# Side-chain replacements in a nanobody against a transposase helix-turn-helix protein

The target is a putative transposase helix-turn-helix domain-containing protein from an Acidobacteriota bacterium, possibly a single domain of it: MSKIRRTYKYRLWPNRKQREVLFSTLEVCRQLYNDALKERREAWKLCRTCVSFSMQSAQLPACKAADPALGKVYSQVLQDVLHRVDKTYQAFFRRGR

The starting binder is a 122-residue nanobody: QVQLQESGGGLVQAGGSLRLSCAASGTILRDVGSGWYRQAPGKEREFVATILFLGLTLYADSVKGRFTISRDNAKNTVYLQMNSLKPEDTAVYYCAVLAPIPGNPDEEKLYWGQGTQVTVSS

Predicted starting complex, target first:
Amino acid sequence: MSKIRRTYKYRLWPNRKQREVLFSTLEVCRQLYNDALKERREAWKLCRTCVSFSMQSAQLPACKAADPALGKVYSQVLQDVLHRVDKTYQAFFRRGR
Amino acid sequence: QVQLQESGGGLVQAGGSLRLSCAASGTILRDVGSGWYRQAPGKEREFVATILFLGLTLYADSVKGRFTISRDNAKNTVYLQMNSLKPEDTAVYYCAVLAPIPGNPDEEKLYWGQGTQVTVSS
Repeated sequence: MSKIRRTYKYRLWPNRKQREVLFSTLEVCRQLYNDALKERREAWKLCRTCVSFSMQSAQLPACKAADPALGKVYSQVLQDVLHRVDKTYQAFFRRGR
Repeated sequence: QVQLQESGGGLVQAGGSLRLSCAASGTILRDVGSGWYRQAPGKEREFVATILFLGLTLYADSVKGRFTISRDNAKNTVYLQMNSLKPEDTAVYYCAVLAPIPGNPDEEKLYWGQGTQVTVSS
């Protein structure tokens, strides 16, 4: 088998179509992150309830069904977003007395 | 300005059902958390149910399995379906939303409706 001398173009060099998908995905993730933080704050203000990662992750299928933009993003990516929300929120509580 | 109008209360026999509605103006219910609270005579107002920004629903233990909160974004209305009603569910029911203060979007305020009476007879 001959040795490959071609330069592989990894995702580091996206074409125009790949750039559009990447930007769209990043915007969806940013919006979900902000919305999930807002949901946790609302739960505390409305009913003194701490929303968990498990609770938010469990509603993802319904959210994806209701929002085509979310539906186009793989669930593991969206779950990672929600995990980051959880870490951010826990850090906030540790600083707040 | 945010305004909330509850409707759908009334007198119902134990075991019956009612659906409460809360029509909102001055805010978009899709963008805010909202919920239902109730106050019986001589008692403090208590949490009943909430539907949060992404659609997560939370309930007081006393109503779980009997009450369902929902939201209709096209009508800008939040609902409380109350099934298997008991005399202890008798109260004035209030709708509330957590919405930004005009001119200060980083702060939120809880806005209340005027309430609707629910009376459950034995």

Residues are numbered sequentially along each chain, rather than by an antibody scheme. The site is mostly helical. The target's D35, K38, E39, R41, E42 and K45 form a charged stretch beside the less polar A43, L46, C47, V51 and M55. The binder meets it with all three CDR loops and with framework residues Y37 and F47.

All structures and binding effects described here are computed predictions, and none has been measured. Each mutant is built on, and compared with, the best design so far, called the baseline.

## 1. G33E and L56H

The binder's G33, in CDR1, makes a backbone hydrogen bond to the target's E42. Its L56, in CDR2, packs against target E39, V51, M55 and Q59, with backbone hydrogen bonds to E39 and Q59.

With G33E and L56H, the mutant is a much poorer predicted binder, and its placement on the target is uncertain. Glutamate may crowd a spot that held no side chain, while histidine may fit the leucine's partly nonpolar niche badly.

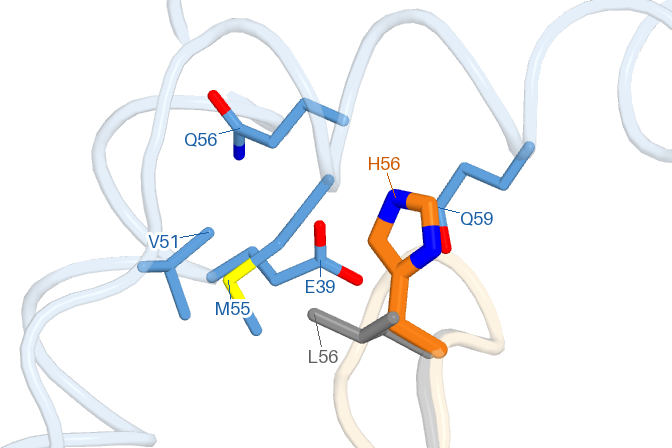
L56H near target E39, V51, M55 and Q59, with the mutant laid onto the baseline pose (old side chain gray, new orange, target residues blue). Only one of the repeated predictions is pictured each time, with dashes for its possible hydrogen bonds; only those that persist from model to model count as bonds in the text.

## 2. L52K and L110K

Lysines replace the binder's L52, which lies against target E39, E42 and A43 from CDR2, and L110, which grazes target L46 from CDR3.

This mutant is expected to be a far weaker binder and has no reliable pose. L52 is the more closely engaged, so burying a charge there is the likelier problem, despite the nearby glutamates.

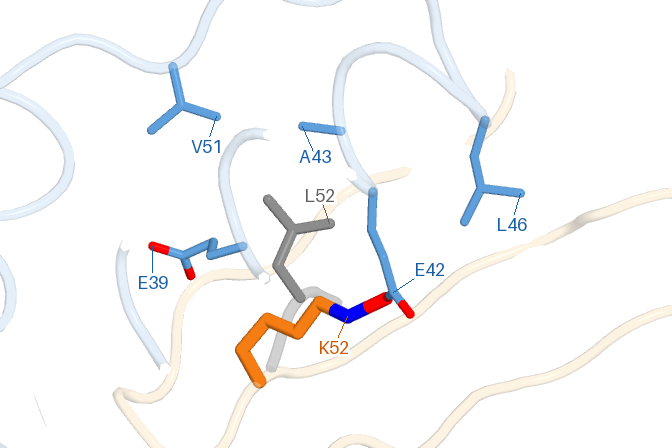
L52K beside target E39, E42 and A43.

## 3. L52A and E108D

L52A shortens the same binder leucine. E108D shortens the CDR3 glutamate that forms salt bridges with the target's R41 and K45.

The result is a poorer predicted binder. A52 reaches only target E39, and D108 pairs only with K45. Binder L54 also loses its backbone bond to target E39, and binder L56 leaves target M55. Reduced reach at either replaced position could be responsible.

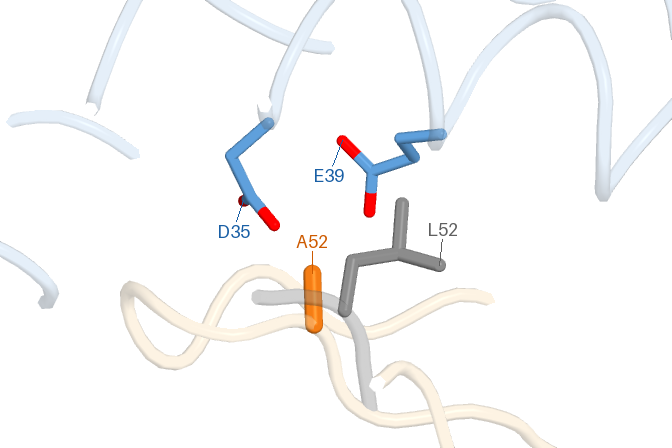
L52A near target D35 and E39, with the baseline binder laid onto the new pose.

## 4. F53G and L56K

F53G removes a CDR2 ring that rests on the target's D35 and K38, from a residue whose backbone bonds to target E42. L56K puts a charge where leucine meets target V51 and M55.

The mutant is expected to be a weaker binder. G53 keeps the backbone bond but none of the packing, and K56 touches only target Q59. Binder L54 gains contact with Q59 too, but this apparently cannot offset the lost surface.

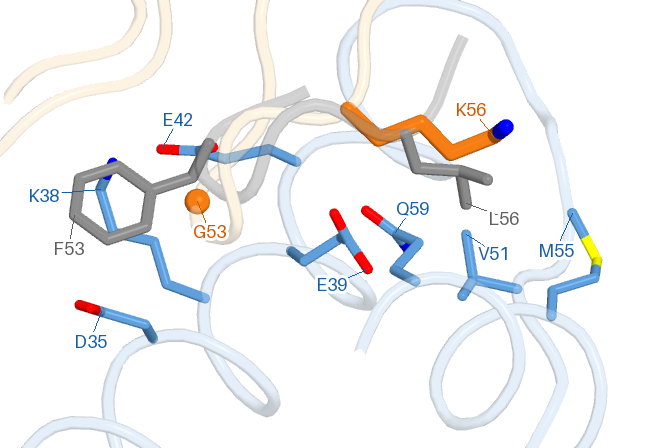
L56K and F53G among target D35, K38, E39, V51, M55 and Q59.

## 5. G33K and L54R

Positive side chains replace the binder's G33, next to target E42, and L54, a CDR2 residue that packs on target D35, A36 and E39 and bonds to E39 through its backbone.

A much poorer predicted binder results, with no dependable pose. Although the charges complement this acidic surface, the long side chains may lack room.

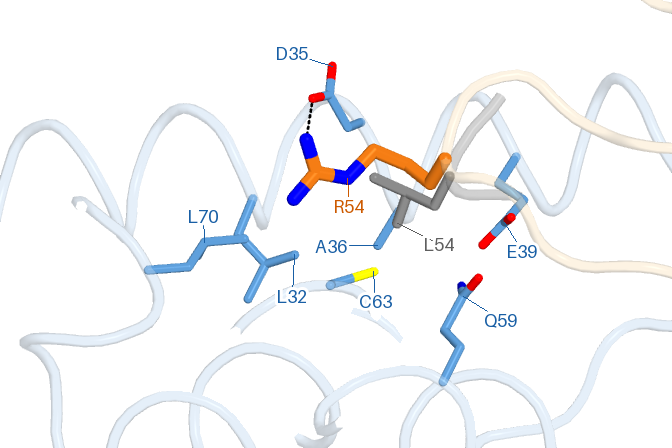
L54R near target L32, D35, A36 and E39.

## 6. G33R and F53L

G33R places arginine at the binder's backbone contact with target E42, and F53L exchanges the ring on target D35 and K38 for an aliphatic group.

The mutant is expected to be a far weaker binder and cannot be placed with confidence. Both charge signs have now fared badly at binder position 33, which suggests a size limit, though each came with another replacement.

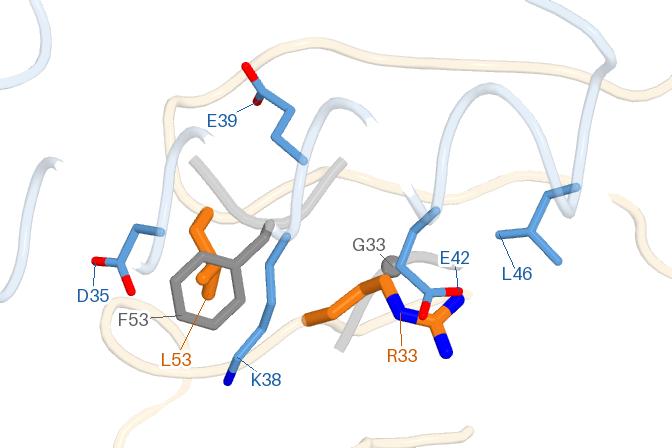
F53L and G33R near target D35, K38, E39 and E42.

## 7. F53Q and L56F

The binder's F53, against target D35 and K38, becomes a polar glutamine. Its L56, against target V51 and M55, becomes phenylalanine.

Together they give a much poorer predicted binder whose pose is unresolved. Phenylalanine preserves the nonpolar character of position 56, but its rigid ring may not fit there. The effect of glutamine cannot be separated out.

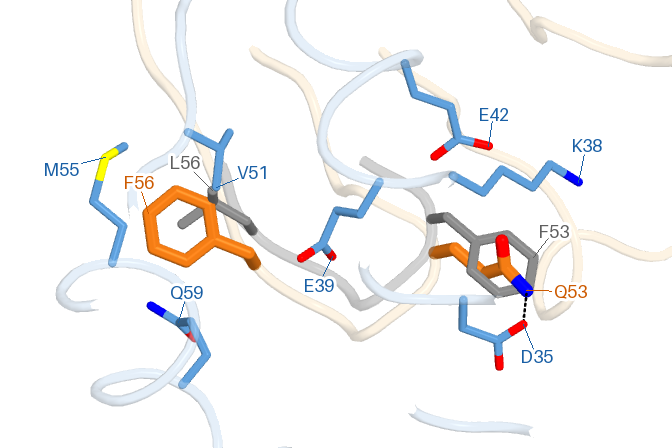
L56F and F53Q among target D35, K38, E39, V51 and M55.

## 8. L52N and F53I

L52N makes the binder's contact with target E39, E42 and A43 polar. F53I puts a β-branched residue in place of the ring on target D35 and K38.

This mutant is expected to be a far weaker binder, and no trustworthy pose emerges. Asparagine may bury an unpaired amide, or isoleucine may distort the loop.

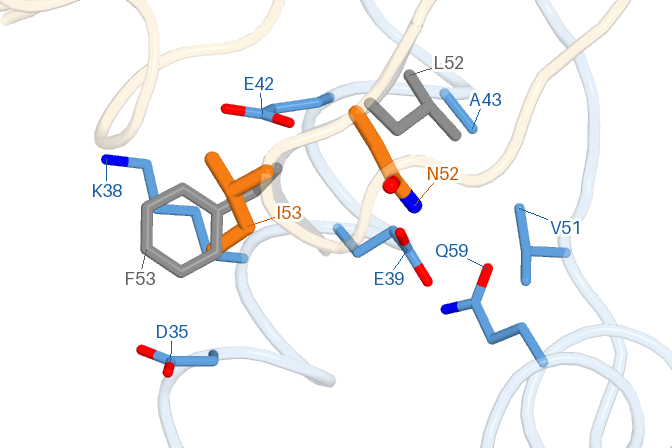
L52N and F53I near target K38, E39, E42 and A43, with the mutant laid onto the baseline pose.

## 9. S34T and L110K

The binder's S34, in CDR1, and L110 each only brush the target's L46. They become threonine and lysine.

The mutant is a better predicted binder and becomes the baseline. T34 still just brushes target L46, while K110 lightly touches K45 and L46, so the contacts do not explain the gain. Since L110K is tolerated here, L52K probably drove the loss in mutant 2.

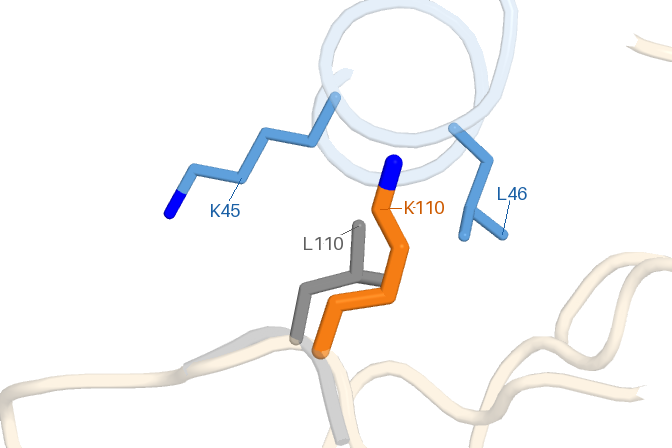
L110K beside target K45 and L46.

## 10. L54F and G55L

L54F enlarges the binder leucine that sits on target D35, A36 and E39. G55L adds a side chain to the adjacent glycine, which lies at the edge of contact with target E39 and Q59.

The pair yields a much poorer predicted binder without a settled pose. The ring may overfill its space, or the CDR2 turn may need glycine's backbone freedom.

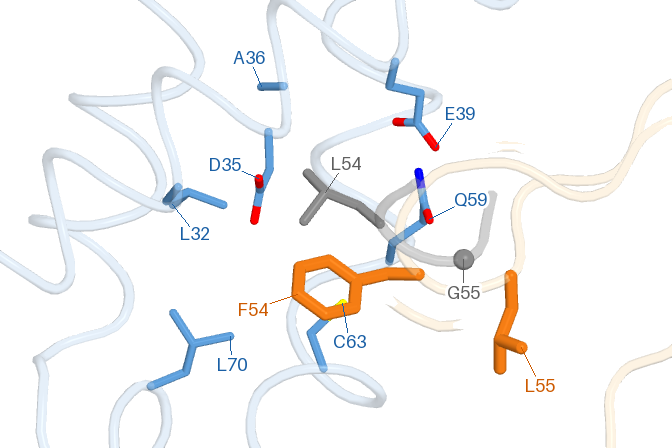
L54F and G55L near target D35, A36, E39 and Q59.

## 11. F53E and L56Y

F53E brings an acid to the binder's contact with target D35 and K38. L56Y brings a ring to its contact with target E39, V51, M55 and Q59.

The mutant is expected to be a far weaker binder, and its position is uncertain. Glutamate may be repelled by target D35 and E39. Every ring tried at binder position 56 has accompanied a large loss, consistent with a space shaped for leucine.

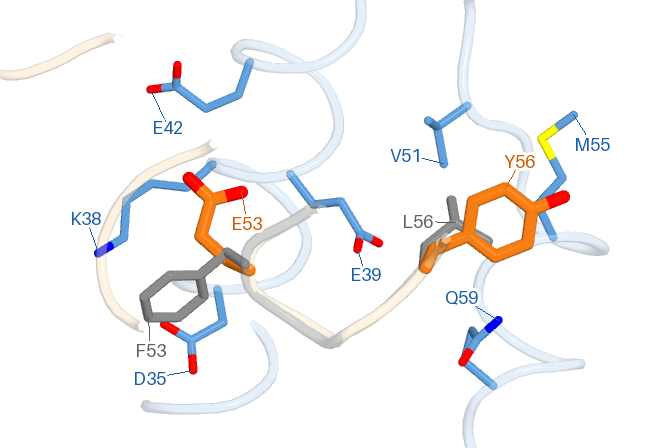
F53E and L56Y among target D35, K38, E39, V51 and M55.

## 12. G55D and L98G

G55D puts aspartate at the binder glycine close to target E39 and Q59. L98G removes a CDR3 side chain that packs against target E42, K45 and L46.

This is a much poorer predicted binder, with no credible pose. Stripping L98 could leave a cavity, and aspartate, like leucine before it, could strain the CDR2 turn.

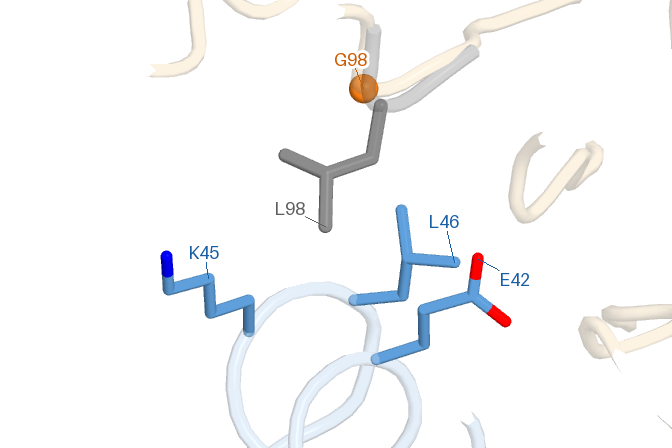
L98G near target E42, K45 and L46, with the mutant laid onto the baseline pose.

## 13. D31I and V32I

Isoleucines replace two binder CDR1 residues: D31, whose backbone bonds to target K38, and V32, which skims target E42.

The mutant is about as good a predicted binder as the baseline, which is retained. The pose shifts, leaving I31 without a stable partner and I32 against target K38. Binder R30 gains a salt bridge to target D35, and binder F47 and T50 settle on target L46. Meanwhile binder G33 and Y37 lose their hydrogen bonds, and F53 leaves target K38. Gains and losses seem to cancel.

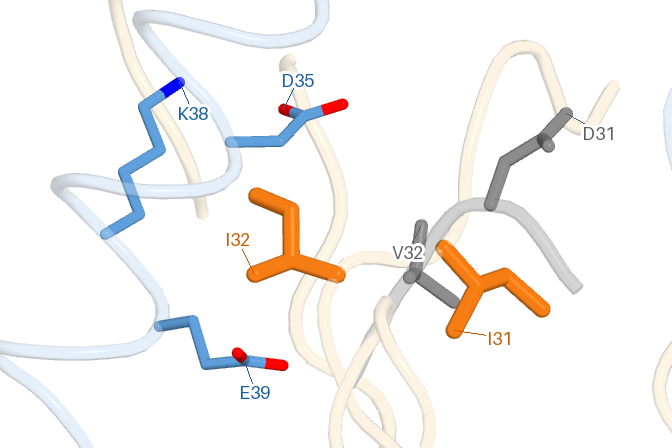
V32I and D31I near target D35, K38 and E39, with the baseline binder laid onto the new pose.

## 14. D31R and E107D

D31R reverses the charge of the binder residue bonded through its backbone to target K38. E107D shortens a CDR3 residue with no lasting target contact.

The mutant is expected to be a stronger binder and is the new baseline. R31 forms a salt bridge with target D67, as does binder R30, which also packs on target A66. D107 remains unengaged. Hydrogen bonds from binder G33 and F53 to target E42, and from binder Y37 to target L46, disappear. Charge pairing at D67 plausibly outweighs these losses, although D31R is not tested alone.

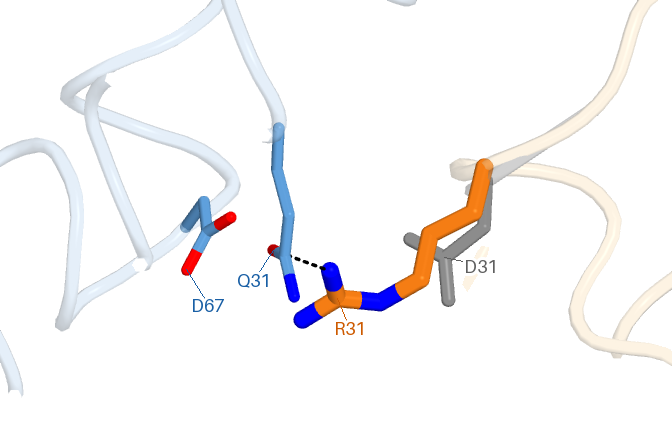
D31R near target Q31 and D67, with the previous binder laid onto the new pose.

## 15. R30K and L52A

R30K changes the binder arginine that rests on target A66 and pairs with D67. L52A again trims the leucine on target E39, E42 and A43.

The mutant is expected to be neither a stronger nor a weaker binder, so the baseline stands. K30 keeps the salt bridge and adds a hydrogen bond to the backbone of target A66. A52 touches only target E39, but binder G55 gains a backbone bond to that glutamate, while binder L54 and L58 lose some contacts. The added bonds may compensate for the smaller side chain.

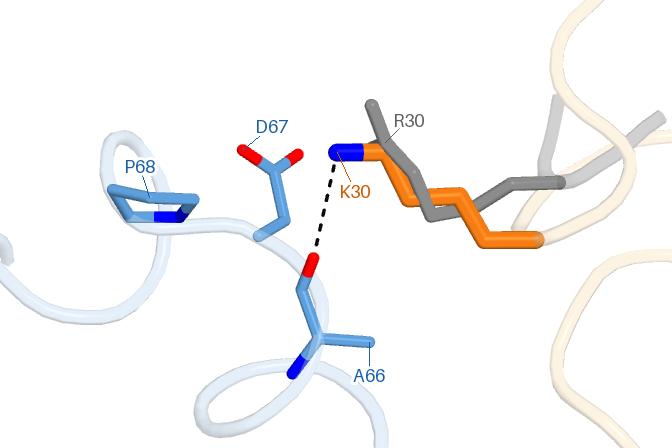
R30K beside target A66, D67 and P68.

## 16. L52I and F53Y

L52I moves the branch point of the binder's leucine on target E39, E42 and A43. F53Y adds a hydroxyl to a residue that now packs on target D35, K38 and E39, with a backbone bond to E39.

The outcome is a much poorer predicted binder. I52 retains only target E39, and Y53 reaches target E42 but lacks the backbone bond. Binder R30 also leaves target A66. Because alanine gives up the same packing at less cost, altered loop geometry is a likelier cause than lost surface alone.

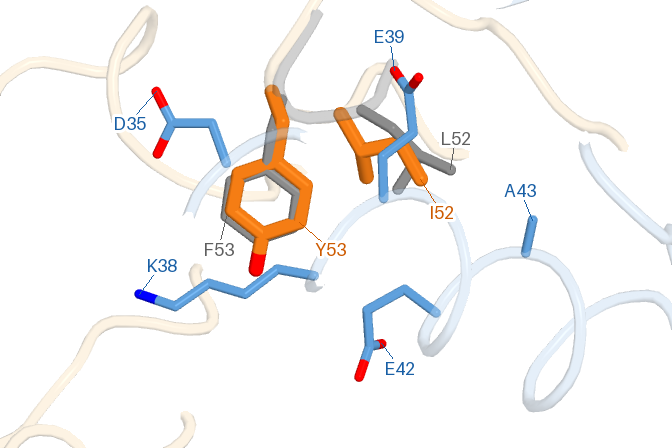
F53Y and L52I among target D35, K38, E39, E42 and A43.

## 17. T50Y and F53Y

F53Y, at the binder's contact with target D35, K38 and E39, is now combined with T50Y, at a CDR2 threonine that packs on target L46.

This mutant is expected to be a weaker binder. Y50 gains no new partner, Y53 again adds target E42 while losing its bond to E39, and binder E108 no longer packs on target K38. The shared tyrosine at 53 may cost both mutants, with L52I deepening the earlier loss.

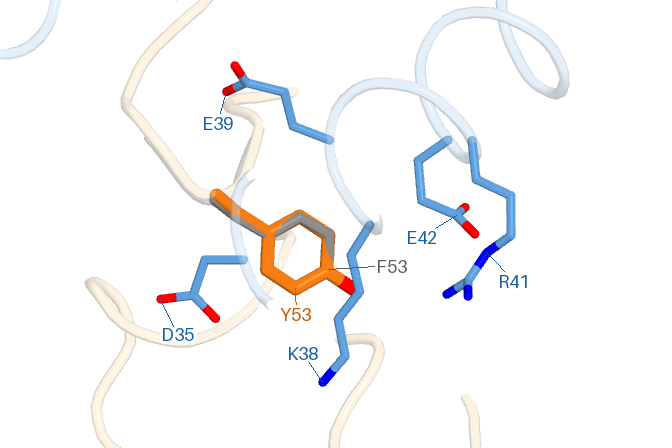
F53Y near target D35, K38, E39 and E42.

## 18. R30N and F53Q

R30N removes the binder charge that lies on target A66 and pairs with D67. F53Q replaces the ring on target D35, K38 and E39 with a flexible amide.

The mutant is a better predicted binder and becomes the baseline. N30 only grazes target A66 and D67, while binder R31 gains packing on target D35. Q53 keeps the ring's packing partners and hydrogen-bonds to the backbone of target E39, although binder L56 no longer packs on E39. A neutral amide plausibly suits this charged surface, but neither replacement is isolated. The result also points to L56F as the likelier liability in mutant 7.

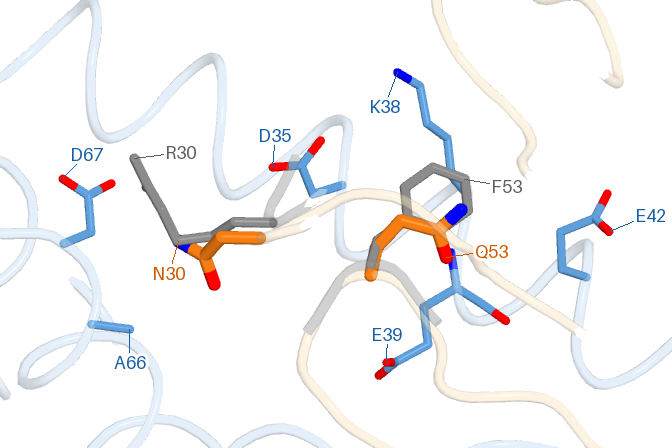
F53Q and R30N near target D35, K38, E39, A66 and D67.

## What the target favors

Mutant 18 is the best design overall, carrying R30N, D31R, S34T, F53Q, E107D and L110K: QVQLQESGGGLVQAGGSLRLSCAASGTILNRVGTGWYRQAPGKEREFVATILQLGLTLYADSVKGRFTISRDNAKNTVYLQMNSLKPEDTAVYYCAVLAPIPGNPDDEKKYWGQGTQVTVSS

It is expected to be a far stronger binder than the starting nanobody, and its interface is modelled with confidence.

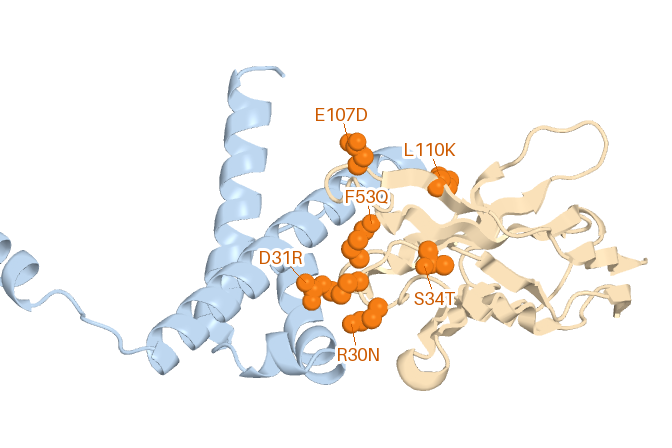
The final complex, with the target pale blue, the binder pale orange and the side chains changed from the start as orange spheres.

The predictions favor a leucine-rich CDR2 at the center of the interface. Binder L52 covers target E39 and A43, and binder L54 sits among target L32, D35, A36, E39, Q56 and C63. Binder L56 meets target V51 and M55, and binder L58 meets target A43, C47 and T49. Target E39 anchors the loop through hydrogen bonds with binder residues 53, 54 and 56, with a neutral glutamine fitting well at 53. Alongside, binder Y37, F47 and T50 cover target L46, and binder L98 rests on target E42.

Charge is favored at the rim, where binder R31 pairs with target D35 and D67, and binder E108 with target K38. A positive charge at binder position 30 appears dispensable.

The predictions disfavor charges or rings at binder positions 54 and 56, and lysine, asparagine or isoleucine at 52, though alanine can be tolerated there. They also argue against tyrosine or an acid at 53, removing the L98 side chain, and replacing G33 or G55. Because all replacements come in pairs, these preferences remain inferences.